Interviewer: The target is a PD-(D/E)XK endonuclease-like domain-containing protein from a Methanomicrobiales archaeon.

Its sequence: MQRVKQEFCELPFVITFNGKRVTGKIDRLCERGDGTWMVIDYKSEGVVPEEYALVAETYAVSMGIYVEAARQILPGKTVEGWLYFTETGEFWNAGT

The starting antibody Fv, numbered sequentially along each chain: VH: EVQLQQPGPVLVKPGPSVKISCKASGFTLTNNSMHWVKQSHGKSLEWIGLVELEKGYTYYNQQFKGKATLTVDTSSSTAYMDLNSLTSEDSAVYYCTRRDRNRSPFRVWGTGTTVTVSS VL: QIVLTQSPALMAASPGEKVTITCSVSSSVNILSLHWYQQKSETSPKPWIYGASFRTSGVPVRFSGSGSGTSYSLTISSMEAEDAATYYCQQLSSGQITFGGGTKLEIK

Designer: Every structure and every effect on binding described here is a computational prediction, not a measurement.

Interviewer: How should heavy N32I rank against the starting design, our baseline?

Designer: Far below it in predicted binding. Heavy Asn32, in CDR-H1, has no steady contact with the target, and with isoleucine the antibody has no reliable placement. Contacts don't explain that. A branched, nonpolar side chain may disturb the loop that holds heavy Asn31 against target Trp92.

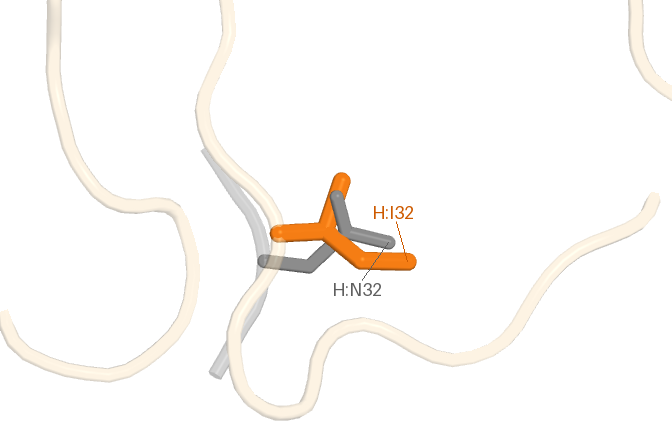
Heavy N32I, with no target residue near enough to draw; close-ups show the old side chain in gray, the new in orange and target residues in blue. Throughout, dashed lines are the polar contacts of just the one model drawn; the text follows the consensus of the predictions, so the two can differ.

Interviewer: Would you rate light S53H positive, negative or null for affinity?

Designer: Most likely negative, and strongly so. Light Ser53, in CDR-L2, only grazes target Lys20, and histidine leaves the model without a convincing complex. Its ring may be too bulky beside that lysine.

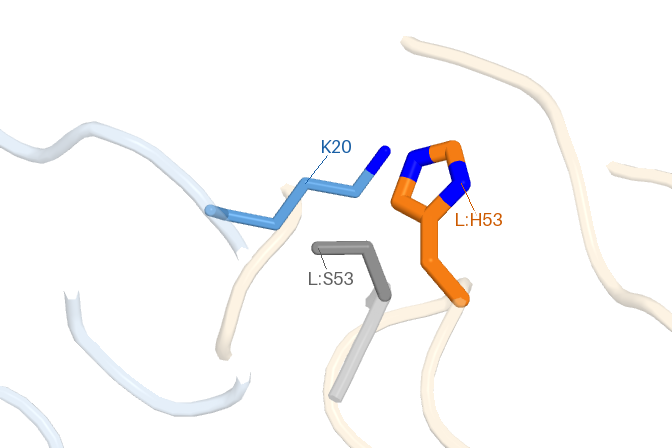
Light S53H beside target Lys20.

Interviewer: True or false: heavy L50F would favor binding.

Designer: False; it is predicted to disfavor binding heavily. Heavy Leu50, in CDR-H2, rests against Ala53 and Leu54 on a target helix. With phenylalanine, no dependable binding arrangement emerges. Both side chains are hydrophobic, so I suspect the larger, flat ring doesn't fit.

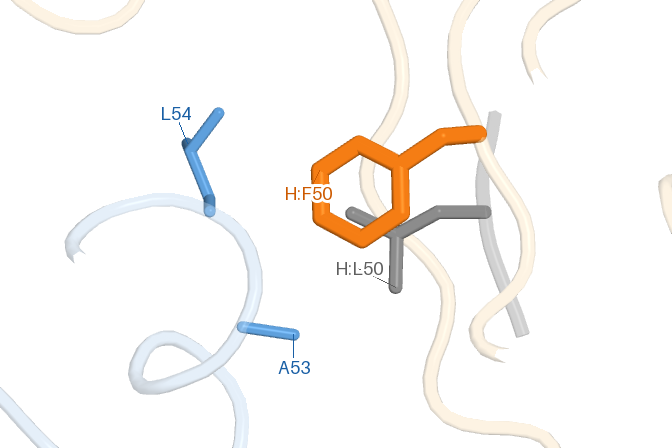
Heavy L50F with target Ala53 and Leu54.

Interviewer: Does heavy L50T cost us anything?

Designer: Yes, a great deal of predicted binding, and the docking is again uncertain. Threonine is shorter and more polar than leucine, and probably covers target Ala53 and Leu54 poorly. With both a larger and a smaller residue faring badly, this patch seems to need leucine's particular size and shape.

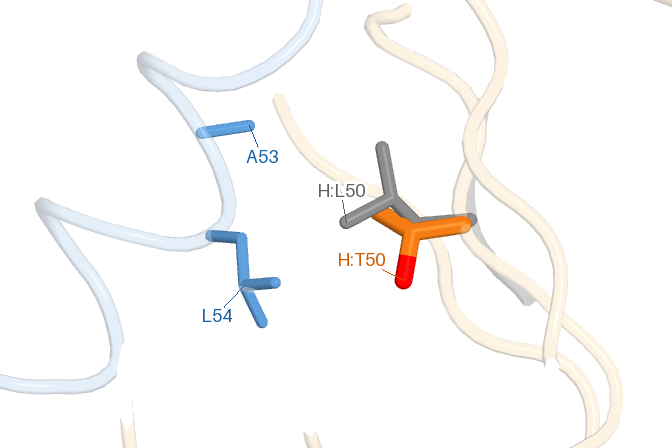
Heavy L50T laid onto the earlier design's pose, with target Ala53 and Leu54.

Interviewer: Does light S33W make the antibody less effective at binding?

Designer: Yes, far less effective in the prediction. Light Ser33, in CDR-L1, hydrogen-bonds to the backbone of target Thr58. The tryptophan variant cannot be placed with confidence. A side chain that close to the target's main chain presumably has little room to become a double ring.

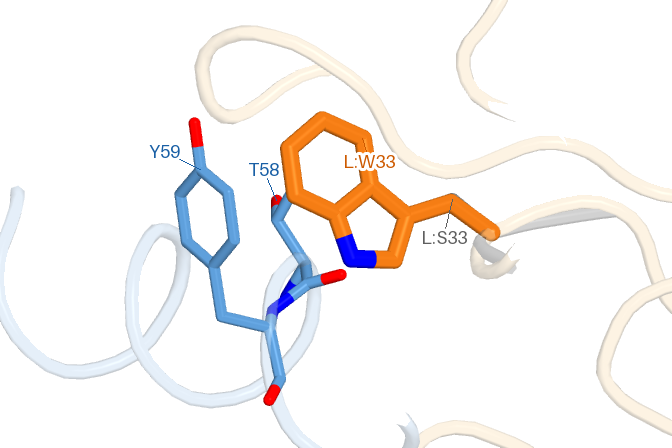
Light S33W laid onto the earlier design's pose, with target Thr58 and Tyr59.

Interviewer: Where does heavy Y59I rank against the baseline?

Designer: It is predicted to fall far below. Heavy Tyr59, in CDR-H2, lies against target Glu51 and Leu54, while isoleucine yields no trustworthy complex. Tyrosine offers a broad face and a polar tip, which may suit this mixed charged and nonpolar surface better than a short hydrocarbon branch.

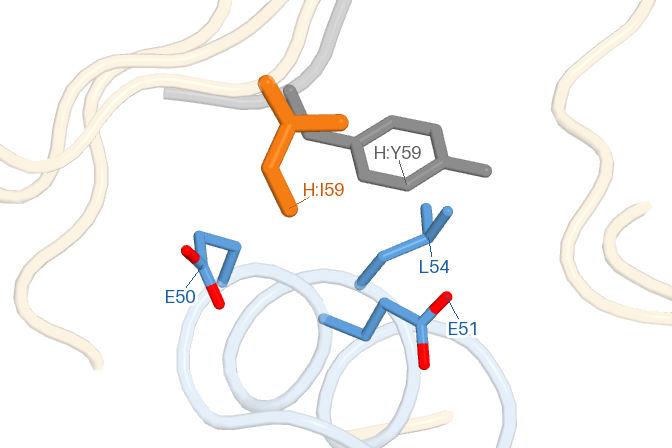
Heavy Y59I laid onto the earlier design's pose, with target Glu50, Glu51 and Leu54.

Interviewer: Is light L32I positive, negative or null?

Designer: Strongly negative for expected affinity. Light Leu32, in CDR-L1, nestles against target Val61 and Ser62, and its isomer leaves the binding mode unresolved. Isoleucine branches closer to the backbone, which could alter the loop or spoil the fit. Conserving size and hydrophobicity doesn't appear to be enough.

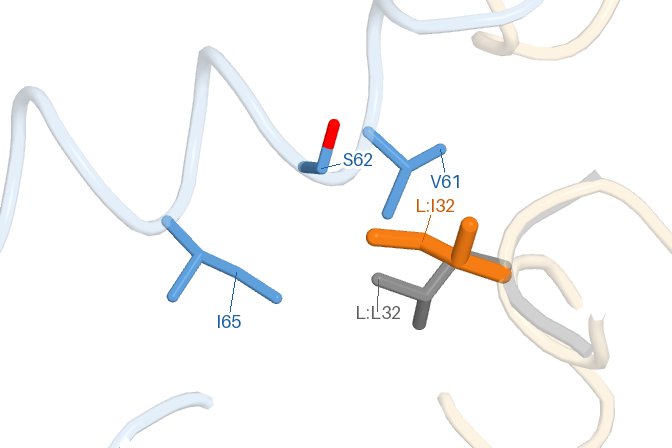
Light L32I laid onto the earlier design's pose, with target Val61, Ser62 and Ile65.

Interviewer: True or false: heavy R101H would help binding.

Designer: False; the prediction is much worse. Heavy Arg101, in CDR-H3, only brushes target Gly95, yet with histidine there is no credible docked structure. So faint a contact hardly accounts for the loss. The arginine may matter for the loop's shape or charge.

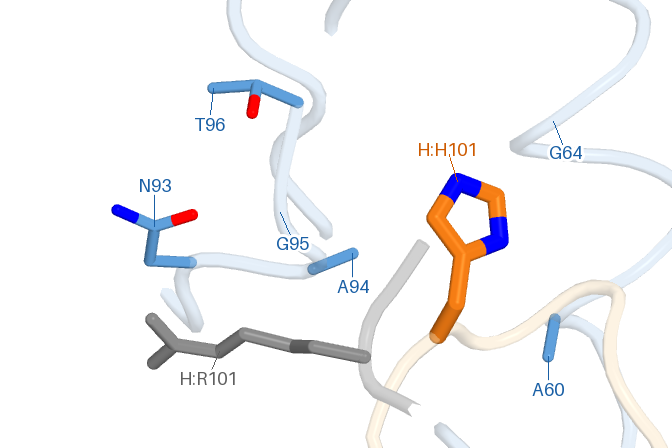
Heavy R101H laid onto the earlier design's pose, with target Ala60, Gly64 and Asn93 through Thr96.

Interviewer: Is there a cost to heavy R103Y?

Designer: No, it gains predicted binding and becomes the baseline. Heavy Arg103, also in CDR-H3, makes no lasting target contact. Tyrosine settles against Met63, Gly64 and Val67 on a target helix and against Gly95 and Thr96 in the terminal loop, hydrogen-bonding to the backbone of both loop residues. Glycines leave room for a ring to approach closely, and the nonpolar neighbors probably suit an aromatic group better than a charged one.

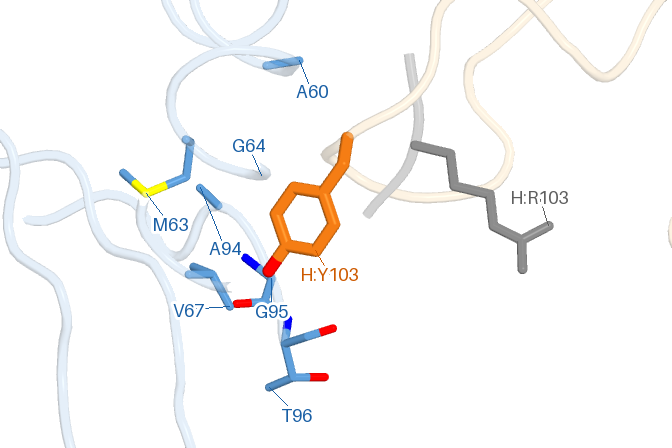
Heavy R103Y with target Ala60, Met63, Gly64, Val67, Ala94, Gly95 and Thr96.

Interviewer: On that baseline, does heavy S33F make binding less effective?

Designer: Yes, much less, as modelled. Heavy Ser33, in CDR-H1, hydrogen-bonds to target Glu57. Phenylalanine trades that bond for packing against target Ala53 and Glu57, and the antibody shifts. New contacts appear, including heavy Tyr103 with target Phe17. But heavy Tyr57 leaves target Glu50, heavy Arg99 leaves target Ala60, and heavy Tyr103 loses its bond to target Thr96. I infer that the ring wedges the partners out of their preferred fit.

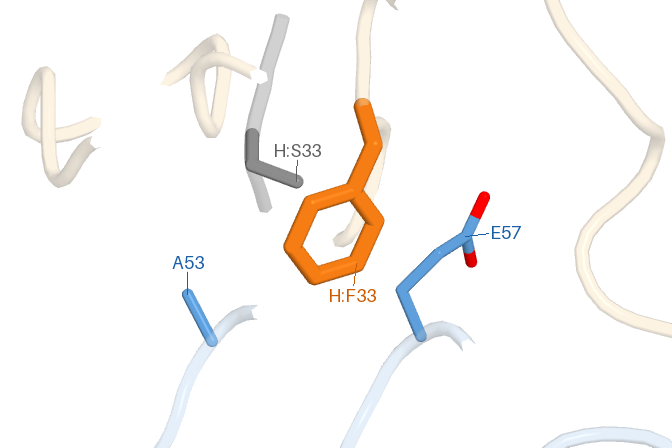
Heavy S33F with target Ala53 and Glu57.

Interviewer: How should light G51D rank?

Designer: Far below the baseline in computed binding. Light Gly51, in CDR-L2, just skims target Val61, and aspartate gives no well-defined complex. It may force a charge into a tight, nonpolar spot, or the loop may need glycine's backbone freedom.

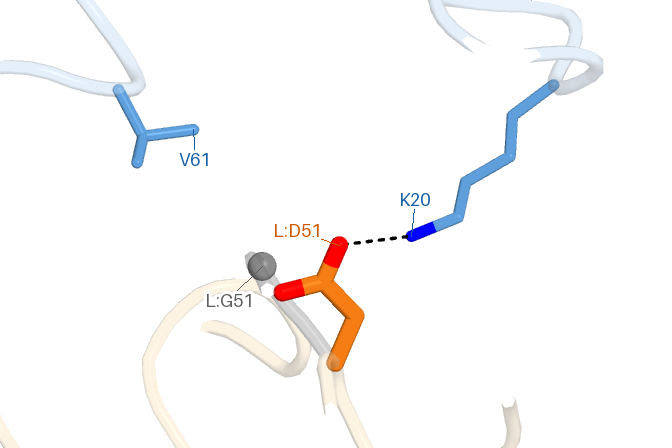
Light G51D with target Lys20 and Val61.

Interviewer: How do you rate light S53T for affinity?

Designer: Null, most likely, so we keep serine. In this baseline light Ser53 leans on target Lys20, and threonine does the same. Although histidine was tried on the starting design, the comparison suggests room for an extra methyl group but not for a ring.

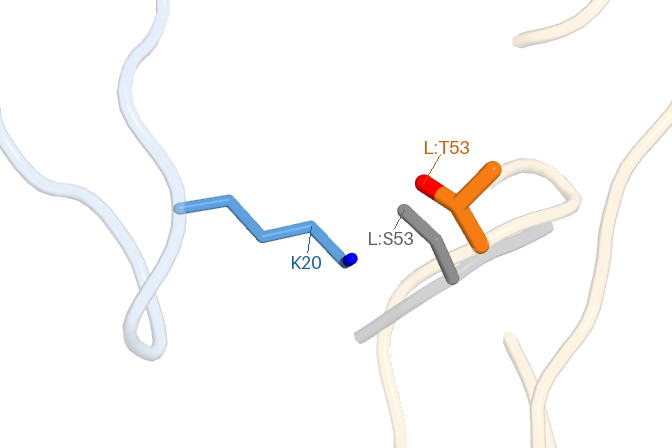
Light S53T beside target Lys20.

Interviewer: True or false: heavy E52S would favor binding.

Designer: False; predicted binding is about unchanged, and the baseline stays. Heavy Glu52, in CDR-H2, contacts target Ala53 and Trp92. Serine scarcely reaches the tryptophan, but heavy Lys55 now lies against it, which may compensate. The negative charge seems dispensable.

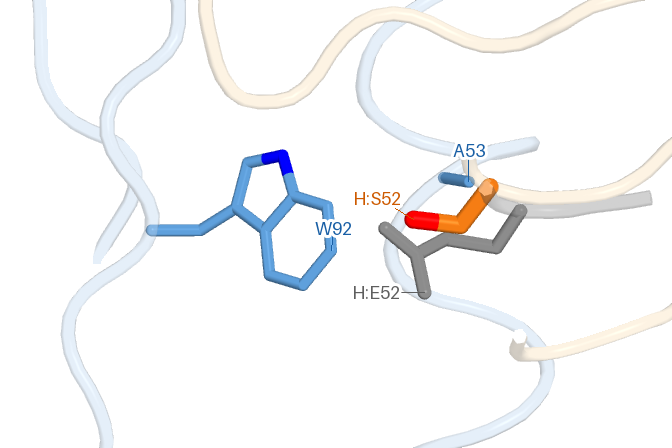
Heavy E52S with target Ala53 and Trp92.

Interviewer: Does light S33N cost us anything?

Designer: No, predicted binding improves, and it joins heavy R103Y in the baseline. Asparagine hydrogen-bonds to the backbone of target Thr58, just as light Ser33 does, so the contacts alone don't explain the gain. Its longer amide may make that bond with better geometry, while staying compact enough for a space that tryptophan seems to overfill.

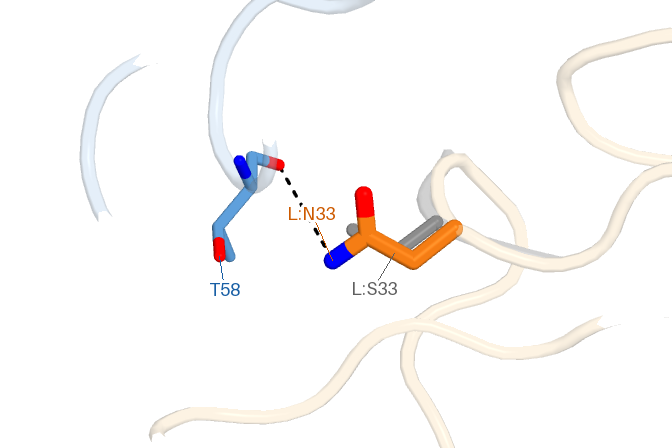
Light S33N with target Thr58.

Interviewer: Does heavy S33P leave the antibody less effective?

Designer: No, about equally effective in the prediction, and it isn't carried forward. Heavy Ser33 now makes only glancing contact with target Ala53 and Glu57, whereas proline sits against both. Elsewhere, heavy Asn31 loses its packing with target Asn93, heavy Leu50 with target Ala53, and light Ile97 with target Leu54. Gains and losses may cancel. Since proline has no hydroxyl either, phenylalanine's problem was probably its bulk.

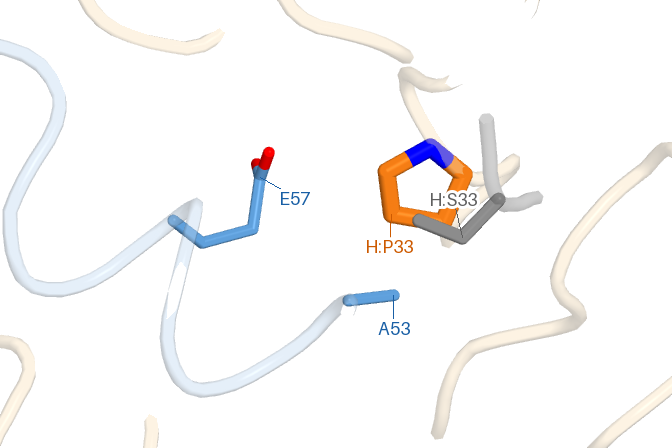
Heavy S33P with target Ala53 and Glu57.

Interviewer: Where would you place heavy K55Y against the baseline?

Designer: Below it in predicted binding, so lysine stays. Heavy Lys55, in CDR-H2, sits at the edge of contact with target Glu90, and tyrosine finds no steady partner. Even without a salt bridge, a positive charge near that acid may help.

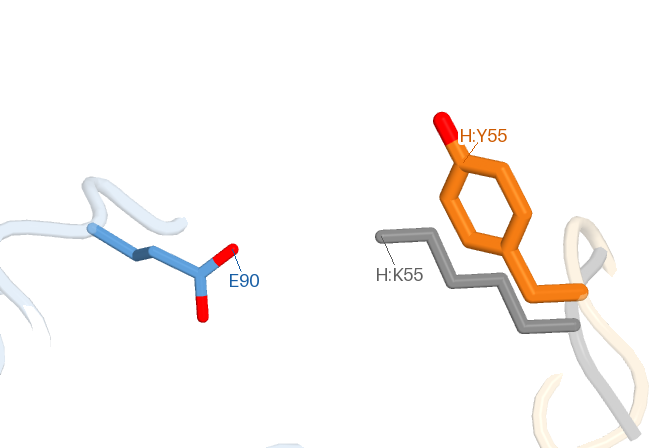
Heavy K55Y near target Glu90.

Interviewer: Positive, negative or null for heavy R99T?

Designer: Most likely null for affinity, and we retain arginine. Heavy Arg99, in CDR-H3, packs against target Glu57 and Ala60 and forms a salt bridge with the glutamate. Threonine still touches Glu57 and hydrogen-bonds to it, though the Ala60 contact goes, as does the one between light Ile97 and target Leu54. A neutral hydrogen bond apparently serves about as well as the charge pair.

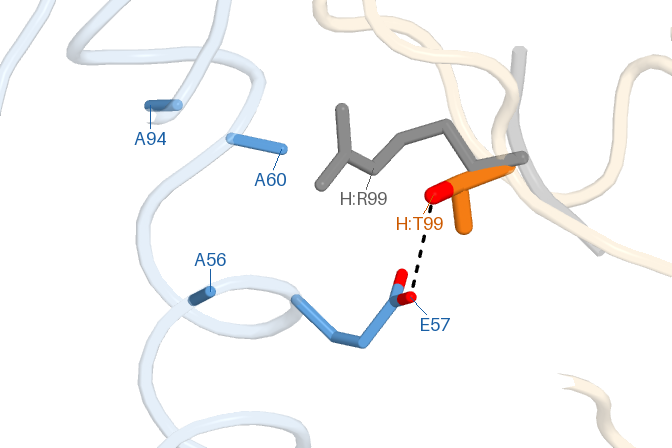
Heavy R99T with target Ala56, Glu57, Ala60 and Ala94.

Interviewer: True or false: heavy Y103R would favor binding.

Designer: False; it is predicted to weaken binding greatly. In this baseline heavy Tyr103 lies against target Ala60, Met63, Gly64 and Gly95. The restored arginine holds none of them steadily, and light Tyr50 loses contact with target Phe17. The tyrosine thus appears to matter even with light Asn33 present.

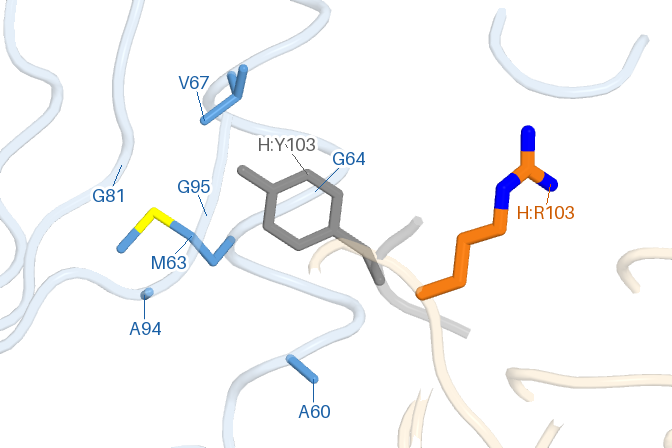
Heavy Y103R with target Ala60, Met63, Gly64, Val67, Gly81, Ala94 and Gly95.

Interviewer: Which design comes out best overall?

Designer: The one carrying heavy R103Y/light S33N. Its predicted binding is far better than the start's, and its interface is modelled with confidence.

Its sequence: VH: EVQLQQPGPVLVKPGPSVKISCKASGFTLTNNSMHWVKQSHGKSLEWIGLVELEKGYTYYNQQFKGKATLTVDTSSSTAYMDLNSLTSEDSAVYYCTRRDRNYSPFRVWGTGTTVTVSS VL: QIVLTQSPALMAASPGEKVTITCSVSSSVNILNLHWYQQKSETSPKPWIYGASFRTSGVPVRFSGSGSGTSYSLTISSMEAEDAATYYCQQLSSGQITFGGGTKLEIK

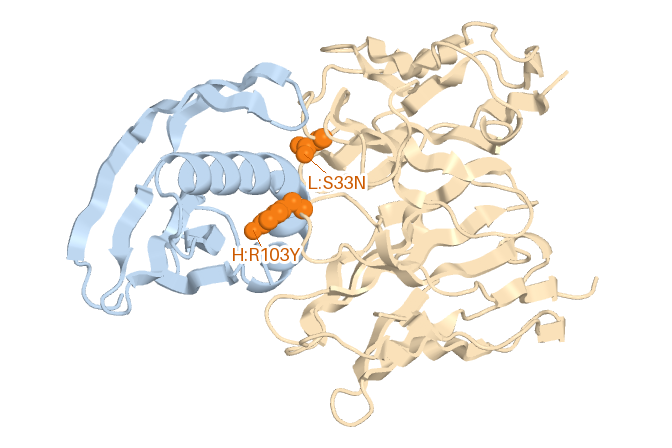
The whole final complex, with the target in pale blue, the antibody in pale orange and the side chains that differ from the start as orange spheres.

Interviewer: What does this target want from a binder?

Designer: The predictions favor a close fit along the target's helical surface from Pro49 to Val67. They favor tyrosine at heavy 103, against the target patch around Met63 and Gly64, and asparagine at light 33, bonding to the target Thr58 backbone. Heavy Leu50 and Tyr59 cover target Leu54, and light Leu32 covers target Val61; every replacement tried for those three fares badly. Target Glu57 seems content with either a charged or a neutral polar partner at heavy 99.

Light Phe54 against target Phe17 and Ile65, and heavy Asn31 against target Trp92, also carry the modelled interface, though neither is tested by mutation. Heavy 52 tolerates serine, heavy 33 proline and light 53 threonine, all without predicted gain.

The predictions argue against bulky aromatic rings at heavy 33, heavy 50, light 33 and light 53, and against aspartate at light 51. They also favor keeping heavy Asn32, Lys55 and Arg101, since a residue that hardly touches the target can still be costly to change.